# Antibody recognition of a cupin domain protein

The target is a cupin domain-containing protein from a Chloroflexota bacterium. Its site is a patch of strands and adjoining loops where nonpolar side chains lie among arginines.

Target sequence: MSAETFMRVTNRADKPLADLVPGVRRAIFFDAAEGSAQLSFGAVEIDPGREIPVHRHRIGDRYVEEGFFVVDGEGEVRVGEQSSPIRAGSFCVMSPADGFHSIRNTGSKALKFVMCFAGTGVQMERKT

Starting antibody Fv: VH: DVQLQESGPSLVKPSQTLSLTCSVTGDIDPDDYYSWIRKFPGNRLEYMGFVLDKDNPYYNPSLKSRISITRDTSKNQYYLDLNSVTTEDTATYYCANDNFDYWGQGTLVTVSA VL: DIVLTQSPATLSVTPGNSVSLSCRASQSVSNDLHWYQQKSHESPRLLIKYATTLMSGIPSRFSGSGSGTDFTLSINSVETEDFGMYFCQQTYALPYTFGGGTKLEIK

A model of the two together, with the target as the first chain:
Amino acid sequence: MSAETFMRVTNRADKPLADLVPGVRRAIFFDAAEGSAQLSFGAVEIDPGREIPVHRHRIGDRYVEEGFFVVDGEGEVRVGEQSSPIRAGSFCVMSPADGFHSIRNTGSKALKFVMCFAGTGVQMERKT
Amino acid sequence: DVQLQESGPSLVKPSQTLSLTCSVTGDIDPDDYYSWIRKFPGNRLEYMGFVLDKDNPYYNPSLKSRISITRDTSKNQYYLDLNSVTTEDTATYYCANDNFDYWGQGTLVTVSA
Amino acid sequence: DIVLTQSPATLSVTPGNSVSLSCRASQSVSNDLHWYQQKSHESPRLLIKYATTLMSGIPSRFSGSGSGTDFTLSINSVETEDFGMYFCQQTYALPYTFGGGTKLEIK
Repeated sequence: MSAETFMRVTNRADKPLADLVPGVRRAIFFDAAEGSAQLSFGAVEIDPGREIPVHRHRIGDRYVEEGFFVVDGEGEVRVGEQSSPIRAGSFCVMSPADGFHSIRNTGSKALKFVMCFAGTGVQMERKT
Repeated sequence: DVQLQESGPSLVKPSQTLSLTCSVTGDIDPDDYYSWIRKFPGNRLEYMGFVLDKDNPYYNPSLKSRISITRDTSKNQYYLDLNSVTTEDTATYYCANDNFDYWGQGTLVTVSA
Repeated sequence: DIVLTQSPATLSVTPGNSVSLSCRASQSVSNDLHWYQQKSHESPRLLIKYATTLMSGIPSRFSGSGSGTDFTLSINSVETEDFGMYFCQQTYALPYTFGGGTKLEIK
């Protein structure tokens, strides 16, 4: 299968964020359904004191790393037993790809970030 | 692996509160949460909600004023209360884990005068 | 709420033939679309997770495809044990929702 050359611009306001879990909303802007072959992009907002529960990402039988950039707010990212604060302007990659991670809002306003994966059809795998 | 089992009354009168328990055994992770789902006569499934911890429930807006979901972490039990029931609440009630790969056997609750 | 529309409502098939079941979402659910089988007097059984991932213990004659709004469950060479109800479910957004189901029955 070959893909034609294209460019697509989608503004954040063009897709409403939807509830992932209480206090966490997200939208996927580019994935296979939008014609992306190698990337997926999304946006996430987390309310104060809320978090994305422990999870990791896979495509089929392989794990993929997540990268994100914090647009606004402050929080904490945890990978396994290690953690780091994040704030507006922070770039983060969570490695190794098969490591479980979580992201928590430690501030008083919404934690907003853009996330990206190298691949399409990314699945969230919750720790159980 | 986990095992889930629903329990509670099979018959409830209109205007009363329907109360069910989901008991969870096996490899339980404290960070897991469990959902309530019901299946109406005619095969329509409705997601009802879950609770992450005692202060963080999610309820389907269609049920918001009538539903309460709570948990007892020491017993690994999850409780569904649905108040002011009508015959329209007659359904088989299930609990399931957060990945929906484990379901209880379901319990039929009939609401009848 | 995201509405999932399954078609057809009933699908009659002779064992040995192949079928495809459709699930269409009212808005994109990315790949957060899952397929269940439910036989009479049983709990739903998860077949396919995330549109395409076959669950352990599910026969390889089952497969899933699609992303965004259009999803398909395919069953190659239907066996008598496959008759029953099939539901799709989205977990992209709360409240999670289910399709109305497709009844697979013997022709």

Antibody residues are marked HC (heavy chain) or LC (light chain), and unmarked residues belong to the target. Numbering is sequential along each chain. All structures here are predicted, and every effect on binding is a computed judgment of the interface, with nothing measured.

At the start, HC Phe50 and HC Tyr58 rest against Pro22, while HC Tyr33 hydrogen-bonds to Arg126 and HC Asn56 to Arg50. LC Asp32 forms a salt bridge with Arg26, and LC Tyr50, LC Tyr92 and LC Leu94 combine packing with hydrogen bonds to the target's backbone. Each round modifies the incumbent, the best design so far.

## 1. HC P30S and LC T91S

With HC P30S in CDR-H1 and LC T91S in CDR-L3, the modelled interface improves, and both are carried forward. HC position 30 makes no lasting contact before or after, and LC Ser91 only grazes Arg26. Next door, LC Tyr92 shifts its packing from Ala18 to Ile28. The loops may settle differently, but the contacts do not clearly explain the gain.

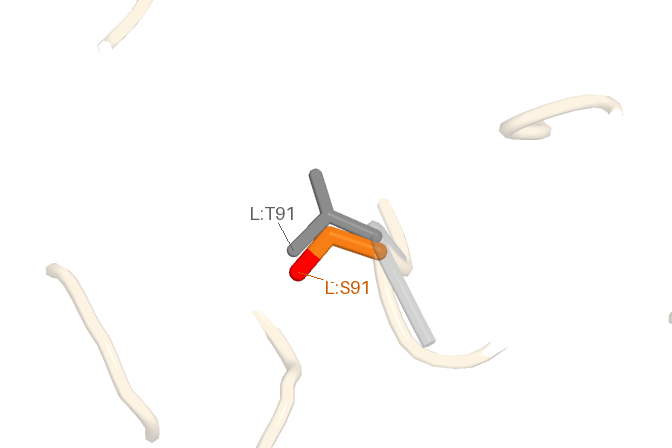
LC T91S, with the old side chain gray and the new one orange; target residues, blue in close-ups, are too distant to appear here. These views use one predicted model apiece and draw its polar contacts as dashes; the description keeps to bonds found in a majority of the models.

## 2. HC N56V, Y58L, D98G and N99D

Combining HC N56V and Y58L in CDR-H2 with HC D98G and N99D in CDR-H3 makes the modelled interface deteriorate sharply. The incumbent stays.

The variant cannot be placed reliably, so only the old contacts offer clues. Valine cannot reproduce the side-chain hydrogen bond from HC Asn56 to Arg50, leucine removes a ring from Pro22, and glycine cannot form the salt bridge of HC Asp98 with Arg126. HC Asn99 has only marginal contacts to lose. Depriving the arginines of polar partners is a plausible cause.

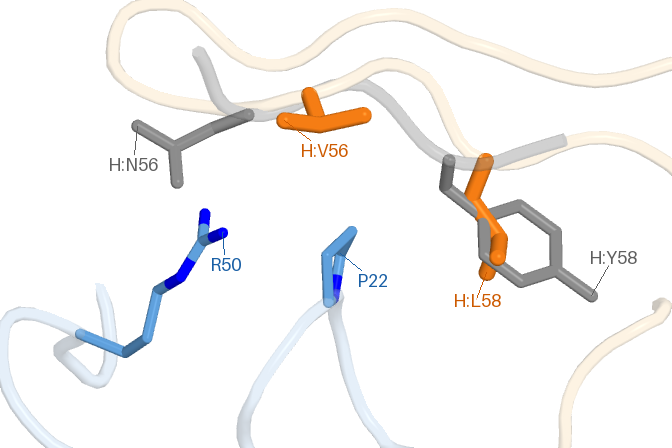
HC N56V and Y58L with target Pro22 and Arg50.

## 3. HC Y58F and N99Y

HC Y58F and N99Y leave the modelled interface essentially level, and neither is retained. HC Tyr99 hydrogen-bonds to the Arg126 backbone and lies against Thr128, residues that the asparagine only brushes. However, HC Phe58 largely loses touch with Pro22, and LC Tyr92 moves its packing from Ile28 back to Ala18. Gains and losses may cancel.

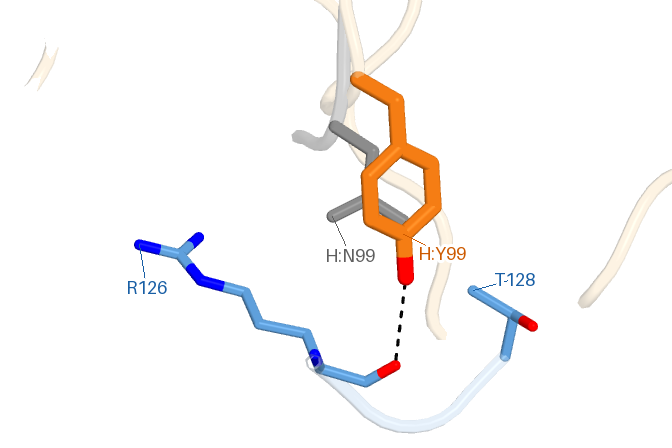
HC N99Y with target Arg126 and Thr128.

## 4. HC P57V and LC S30R

After HC P57V in CDR-H2 and LC S30R in CDR-L1, the modelled interface deteriorates greatly, and the pair is dropped. No dependable binding geometry emerges. In the incumbent, HC Pro57 skims Pro22 and LC Ser30 hydrogen-bonds to Asp31. Arginine might seem a natural partner for that aspartate, but it also brings bulk and positive charge near Arg26. Losing the proline could contribute too.

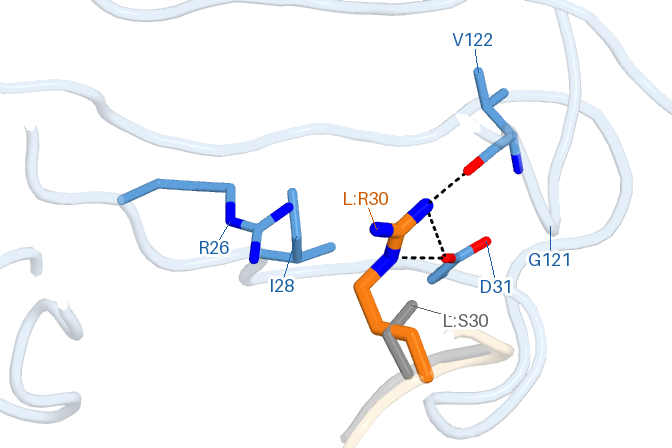
LC S30R with target Arg26, Ile28, Asp31, Gly121 and Val122.

## 5. HC F50I and LC S28Y, N31R and Y50S

This round joins HC F50I to LC S28Y, N31R and Y50S, and the modelled interface deteriorates severely. The incumbent stands, and the variant's contacts are uncertain.

The substitutions remove the HC Phe50 ring from Pro22, along with LC Tyr50, which covers Gln123 and hydrogen-bonds to the Met124 backbone. They also enlarge LC Asn31, which sits against Gly121, and LC Ser28, at the fringe near Ala33 and Glu34. Lost aromatic packing and new crowding are both reasonable explanations.

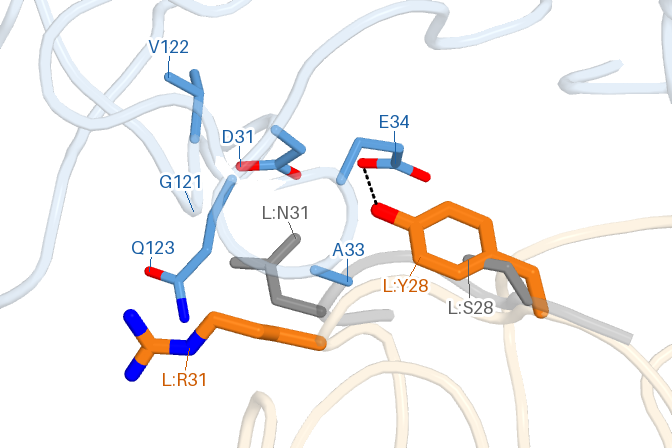
LC N31R and S28Y with target Asp31, Ala33, Glu34 and Gly121 through Gln123.

## 6. HC D98Y and LC N31I

Under HC D98Y and LC N31I, the modelled interface deteriorates, so the incumbent remains. HC Tyr98 offers Arg126 a glancing touch in place of a salt bridge. LC Ile31 still meets Gly121 but lacks the asparagine's hydrogen bond to its backbone, and the bond from LC Thr53 to Gln123 also disappears. Polar contacts seem to be surrendered without compensating packing.

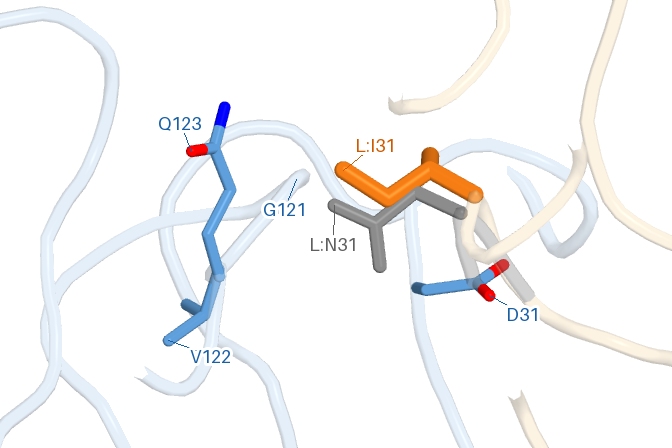
LC N31I with target Asp31, Gly121, Val122 and Gln123.

## 7. HC L52K and LC S91T

HC L52K in CDR-H2 accompanies the reversion LC S91T, and the modelled interface deteriorates markedly. Both are discarded. The variant has no trustworthy placement, which the old contacts do not explain: HC Leu52 has no steady partner and LC Ser91 hardly reaches Arg26. Since the starting design accommodates LC Thr91, suspicion falls more on the lysine, whose charge may be poorly tolerated despite nearby Glu51.

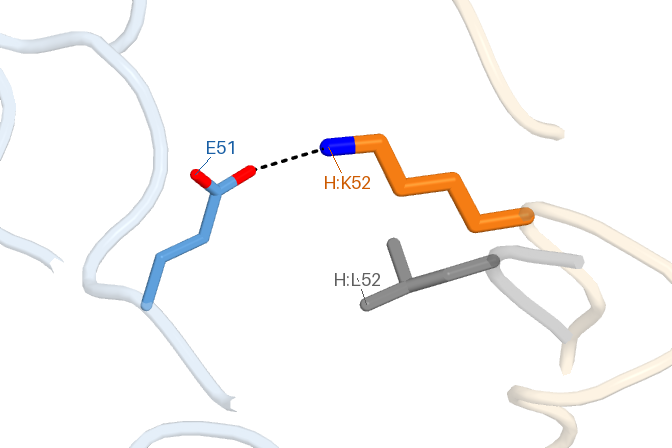
HC L52K with target Glu51.

## 8. HC Y58F and LC N31S

When HC Y58F is paired with LC N31S, the modelled interface improves, giving a new incumbent. LC Ser31 stays against Gly121 without the asparagine's hydrogen bond, HC Phe58 loosens contact with Pro22, and LC Tyr92 regains Ala18.

These contacts do not readily account for the gain, though a smaller residue may fit better beside Gly121. The bond to Gly121 appears dispensable, which suggests that round 6 suffers more from the lost salt bridge or from isoleucine's shape.

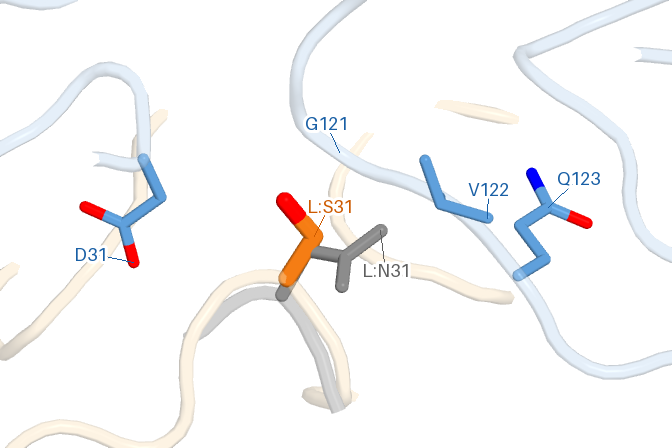
LC N31S with target Asp31, Gly121, Val122 and Gln123.

## 9. HC D29I, Y34W, L52G and N99Y

With HC D29I, Y34W, L52G and N99Y, the modelled interface improves, and all four enter the incumbent. Where HC Asn99 just reaches Thr128, the tyrosine packs against Arg126 and Thr128 and hydrogen-bonds to the Arg126 backbone. HC Tyr33 also gains contact with Val21.

HC Tyr99 is the visible addition, yet it brings no net gain in round 3. The other new residues make no persistent target contact and may help by reshaping the loops.

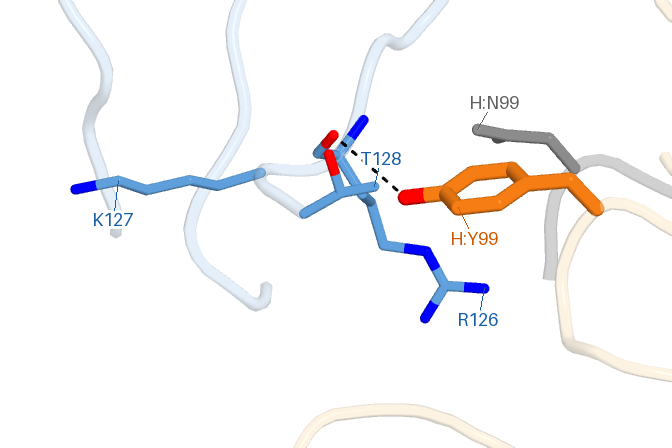
HC N99Y with target Arg126, Lys127 and Thr128.

## 10. HC N56R and LC Y50N, T53H and Y92F

HC N56R arrives with LC Y50N, T53H and Y92F, and the modelled interface deteriorates. None is kept.

HC Arg56 sets a positive charge beside Arg50, replacing a hydrogen bond with probable repulsion. In CDR-L2, LC Asn50 still touches Gln123 but loses the bond to Met124, and LC His53 lets go of Gln123. LC Phe92 keeps its backbone bond to Arg26 and packs against Ile28, but has no hydroxyl for the Ile28 backbone. HC Tyr99 also loses its hold on Arg126. A new bond from LC Ser28 to Asp31 apparently cannot compensate.

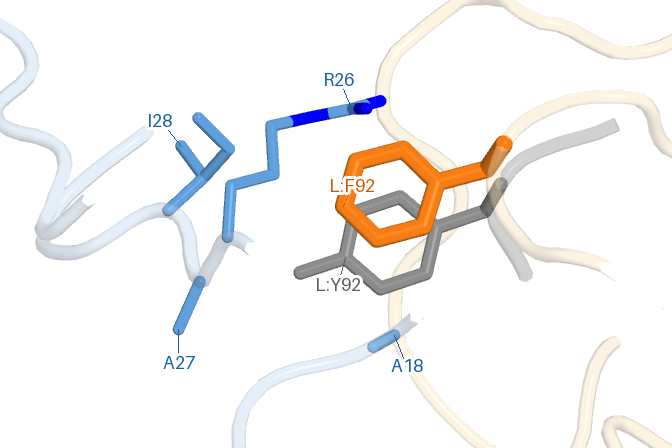
LC Y92F with target Ala18, Arg26, Ala27 and Ile28.

## 11. LC S30D, S31T, T53Q and Y92E

LC S30D, S31T, T53Q and Y92E together make the modelled interface deteriorate steeply, and the incumbent holds. No credible arrangement is predicted. Acids near Arg26 look complementary, but glutamate removes the LC Tyr92 ring from Ala18 and Arg26, and LC Asp30 may repel the target's Asp31. The other substitutions could disturb contacts with Gly121 and Gln123.

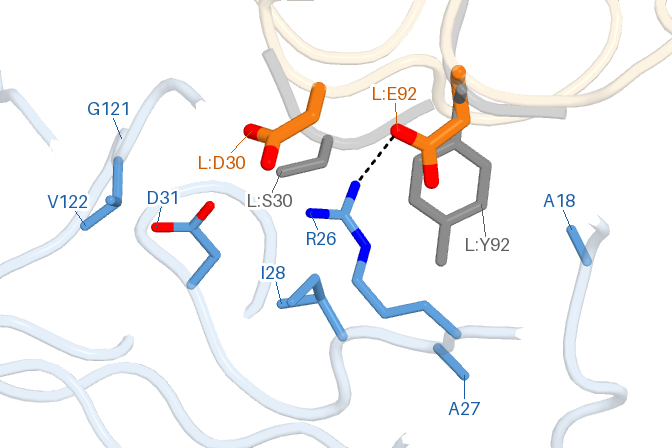
LC Y92E and S30D with target residues including Ala18, Arg26, Ile28 and Asp31.

## 12. HC Y33F and P57I

Following HC Y33F and P57I, the modelled interface improves, and the variant becomes the incumbent. Direct contacts change little: HC Phe33 lies against Val21 and Arg126 as the tyrosine does, and HC Ile57 remains marginal to Pro22. Nearby, HC Asp32 now meets Thr128 and the HC Asp55 backbone hydrogen-bonds to Arg50, while HC Tyr99 stops packing against Arg126. The benefit may come from a small repositioning of the heavy-chain loops.

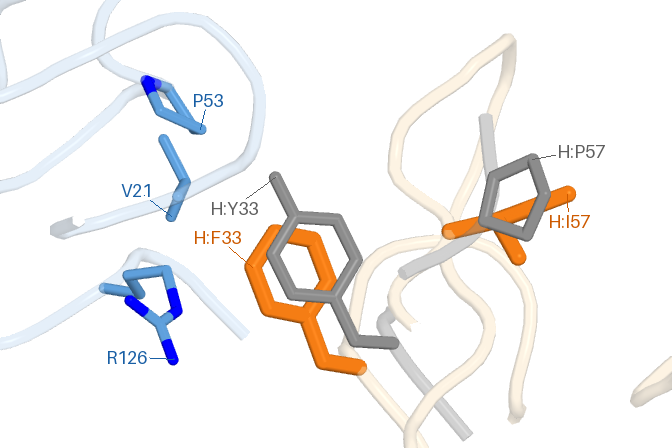
HC Y33F and P57I with target Val21, Pro53 and Arg126.

## 13. LC S30W and L94Y

With LC S30W and L94Y, the modelled interface deteriorates drastically, and both are rejected. The new contacts cannot be assigned. In the incumbent, LC Ser30 sits against Ile28, while LC Leu94 packs against Asp19 and Val21 and shares a backbone hydrogen bond with Asp19. Large rings may overfill either space.

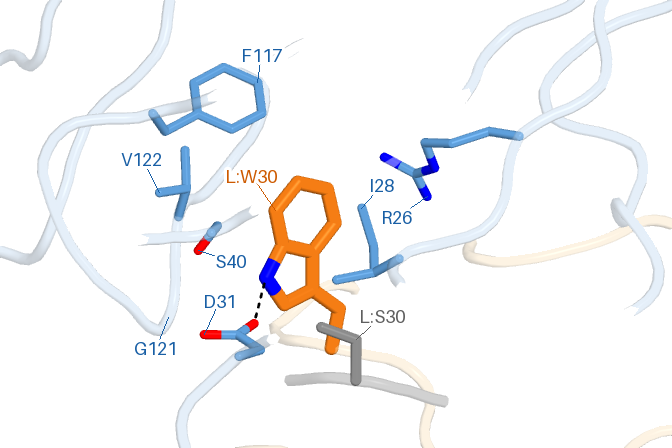
LC S30W with target residues including Arg26, Ile28, Asp31 and Phe117.

## 14. HC F33Y and LC S91V

The reversion HC F33Y is combined with LC S91V, and the modelled interface deteriorates, leaving the incumbent in place. HC Tyr33 keeps Val21 and Arg126 as partners, and LC Val91, like serine, scarcely contacts Arg26. HC Asp98 and HC Tyr99 gain packing against Arg126, but HC Lys54 loses its salt bridge to Glu51. That loss may matter, although neither substitution can be singled out.

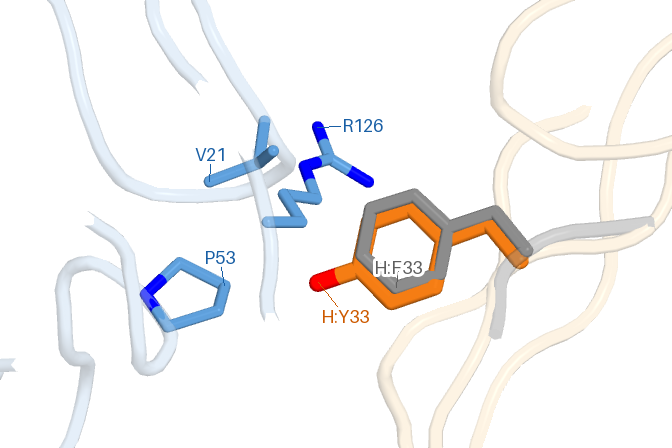
HC F33Y with target Val21, Pro53 and Arg126.

## The resulting design

The best design is that of round 12, whose modelled interface is confidently predicted and greatly improved over the start. It carries HC D29I, P30S, Y33F, Y34W, L52G, P57I, Y58F and N99Y, with LC N31S and T91S.

Final sequence: VH: DVQLQESGPSLVKPSQTLSLTCSVTGDIISDDFWSWIRKFPGNRLEYMGFVGDKDNIFYNPSLKSRISITRDTSKNQYYLDLNSVTTEDTATYYCANDYFDYWGQGTLVTVSA VL: DIVLTQSPATLSVTPGNSVSLSCRASQSVSSDLHWYQQKSHESPRLLIKYATTLMSGIPSRFSGSGSGTDFTLSINSVETEDFGMYFCQQSYALPYTFGGGTKLEIK

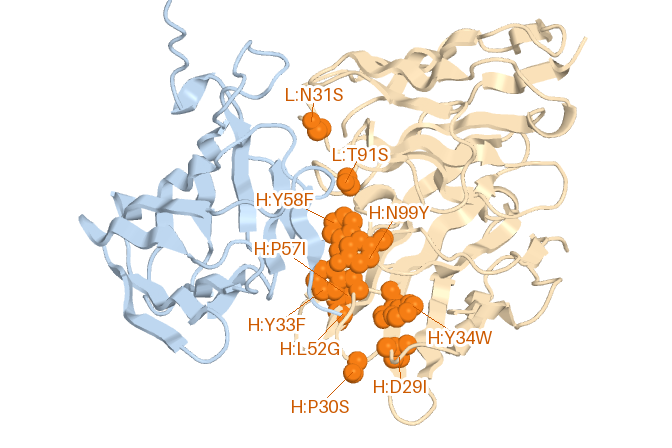
The final complex, with the target pale blue, the antibody pale orange and side chains that differ from the start as orange spheres.

## What this target wants

The predictions favor complementary partners for the target's charges: LC Asp32 for Arg26, HC Asp98 for Arg126, HC Lys54 for Glu51, and a neutral hydrogen-bond acceptor, HC Asn56, for Arg50.

They also favor aromatic packing. Phenylalanine serves at HC 33 and HC 50, against Val21 and Pro22, while tyrosine suits LC 50, LC 92 and HC 99, where it can bond to the target's backbone. Small polar residues fit best among those tried at LC 30, 31, 53 and 91, and LC Leu94 holds the edge at Asp19.

The predictions discourage bulk or charge at LC 30, large side chains at LC 31, a ring at LC 94, positive charge at HC 52 or 56, and removal of the acidic or aromatic anchors. Because every round combines substitutions, each of these preferences remains an inference.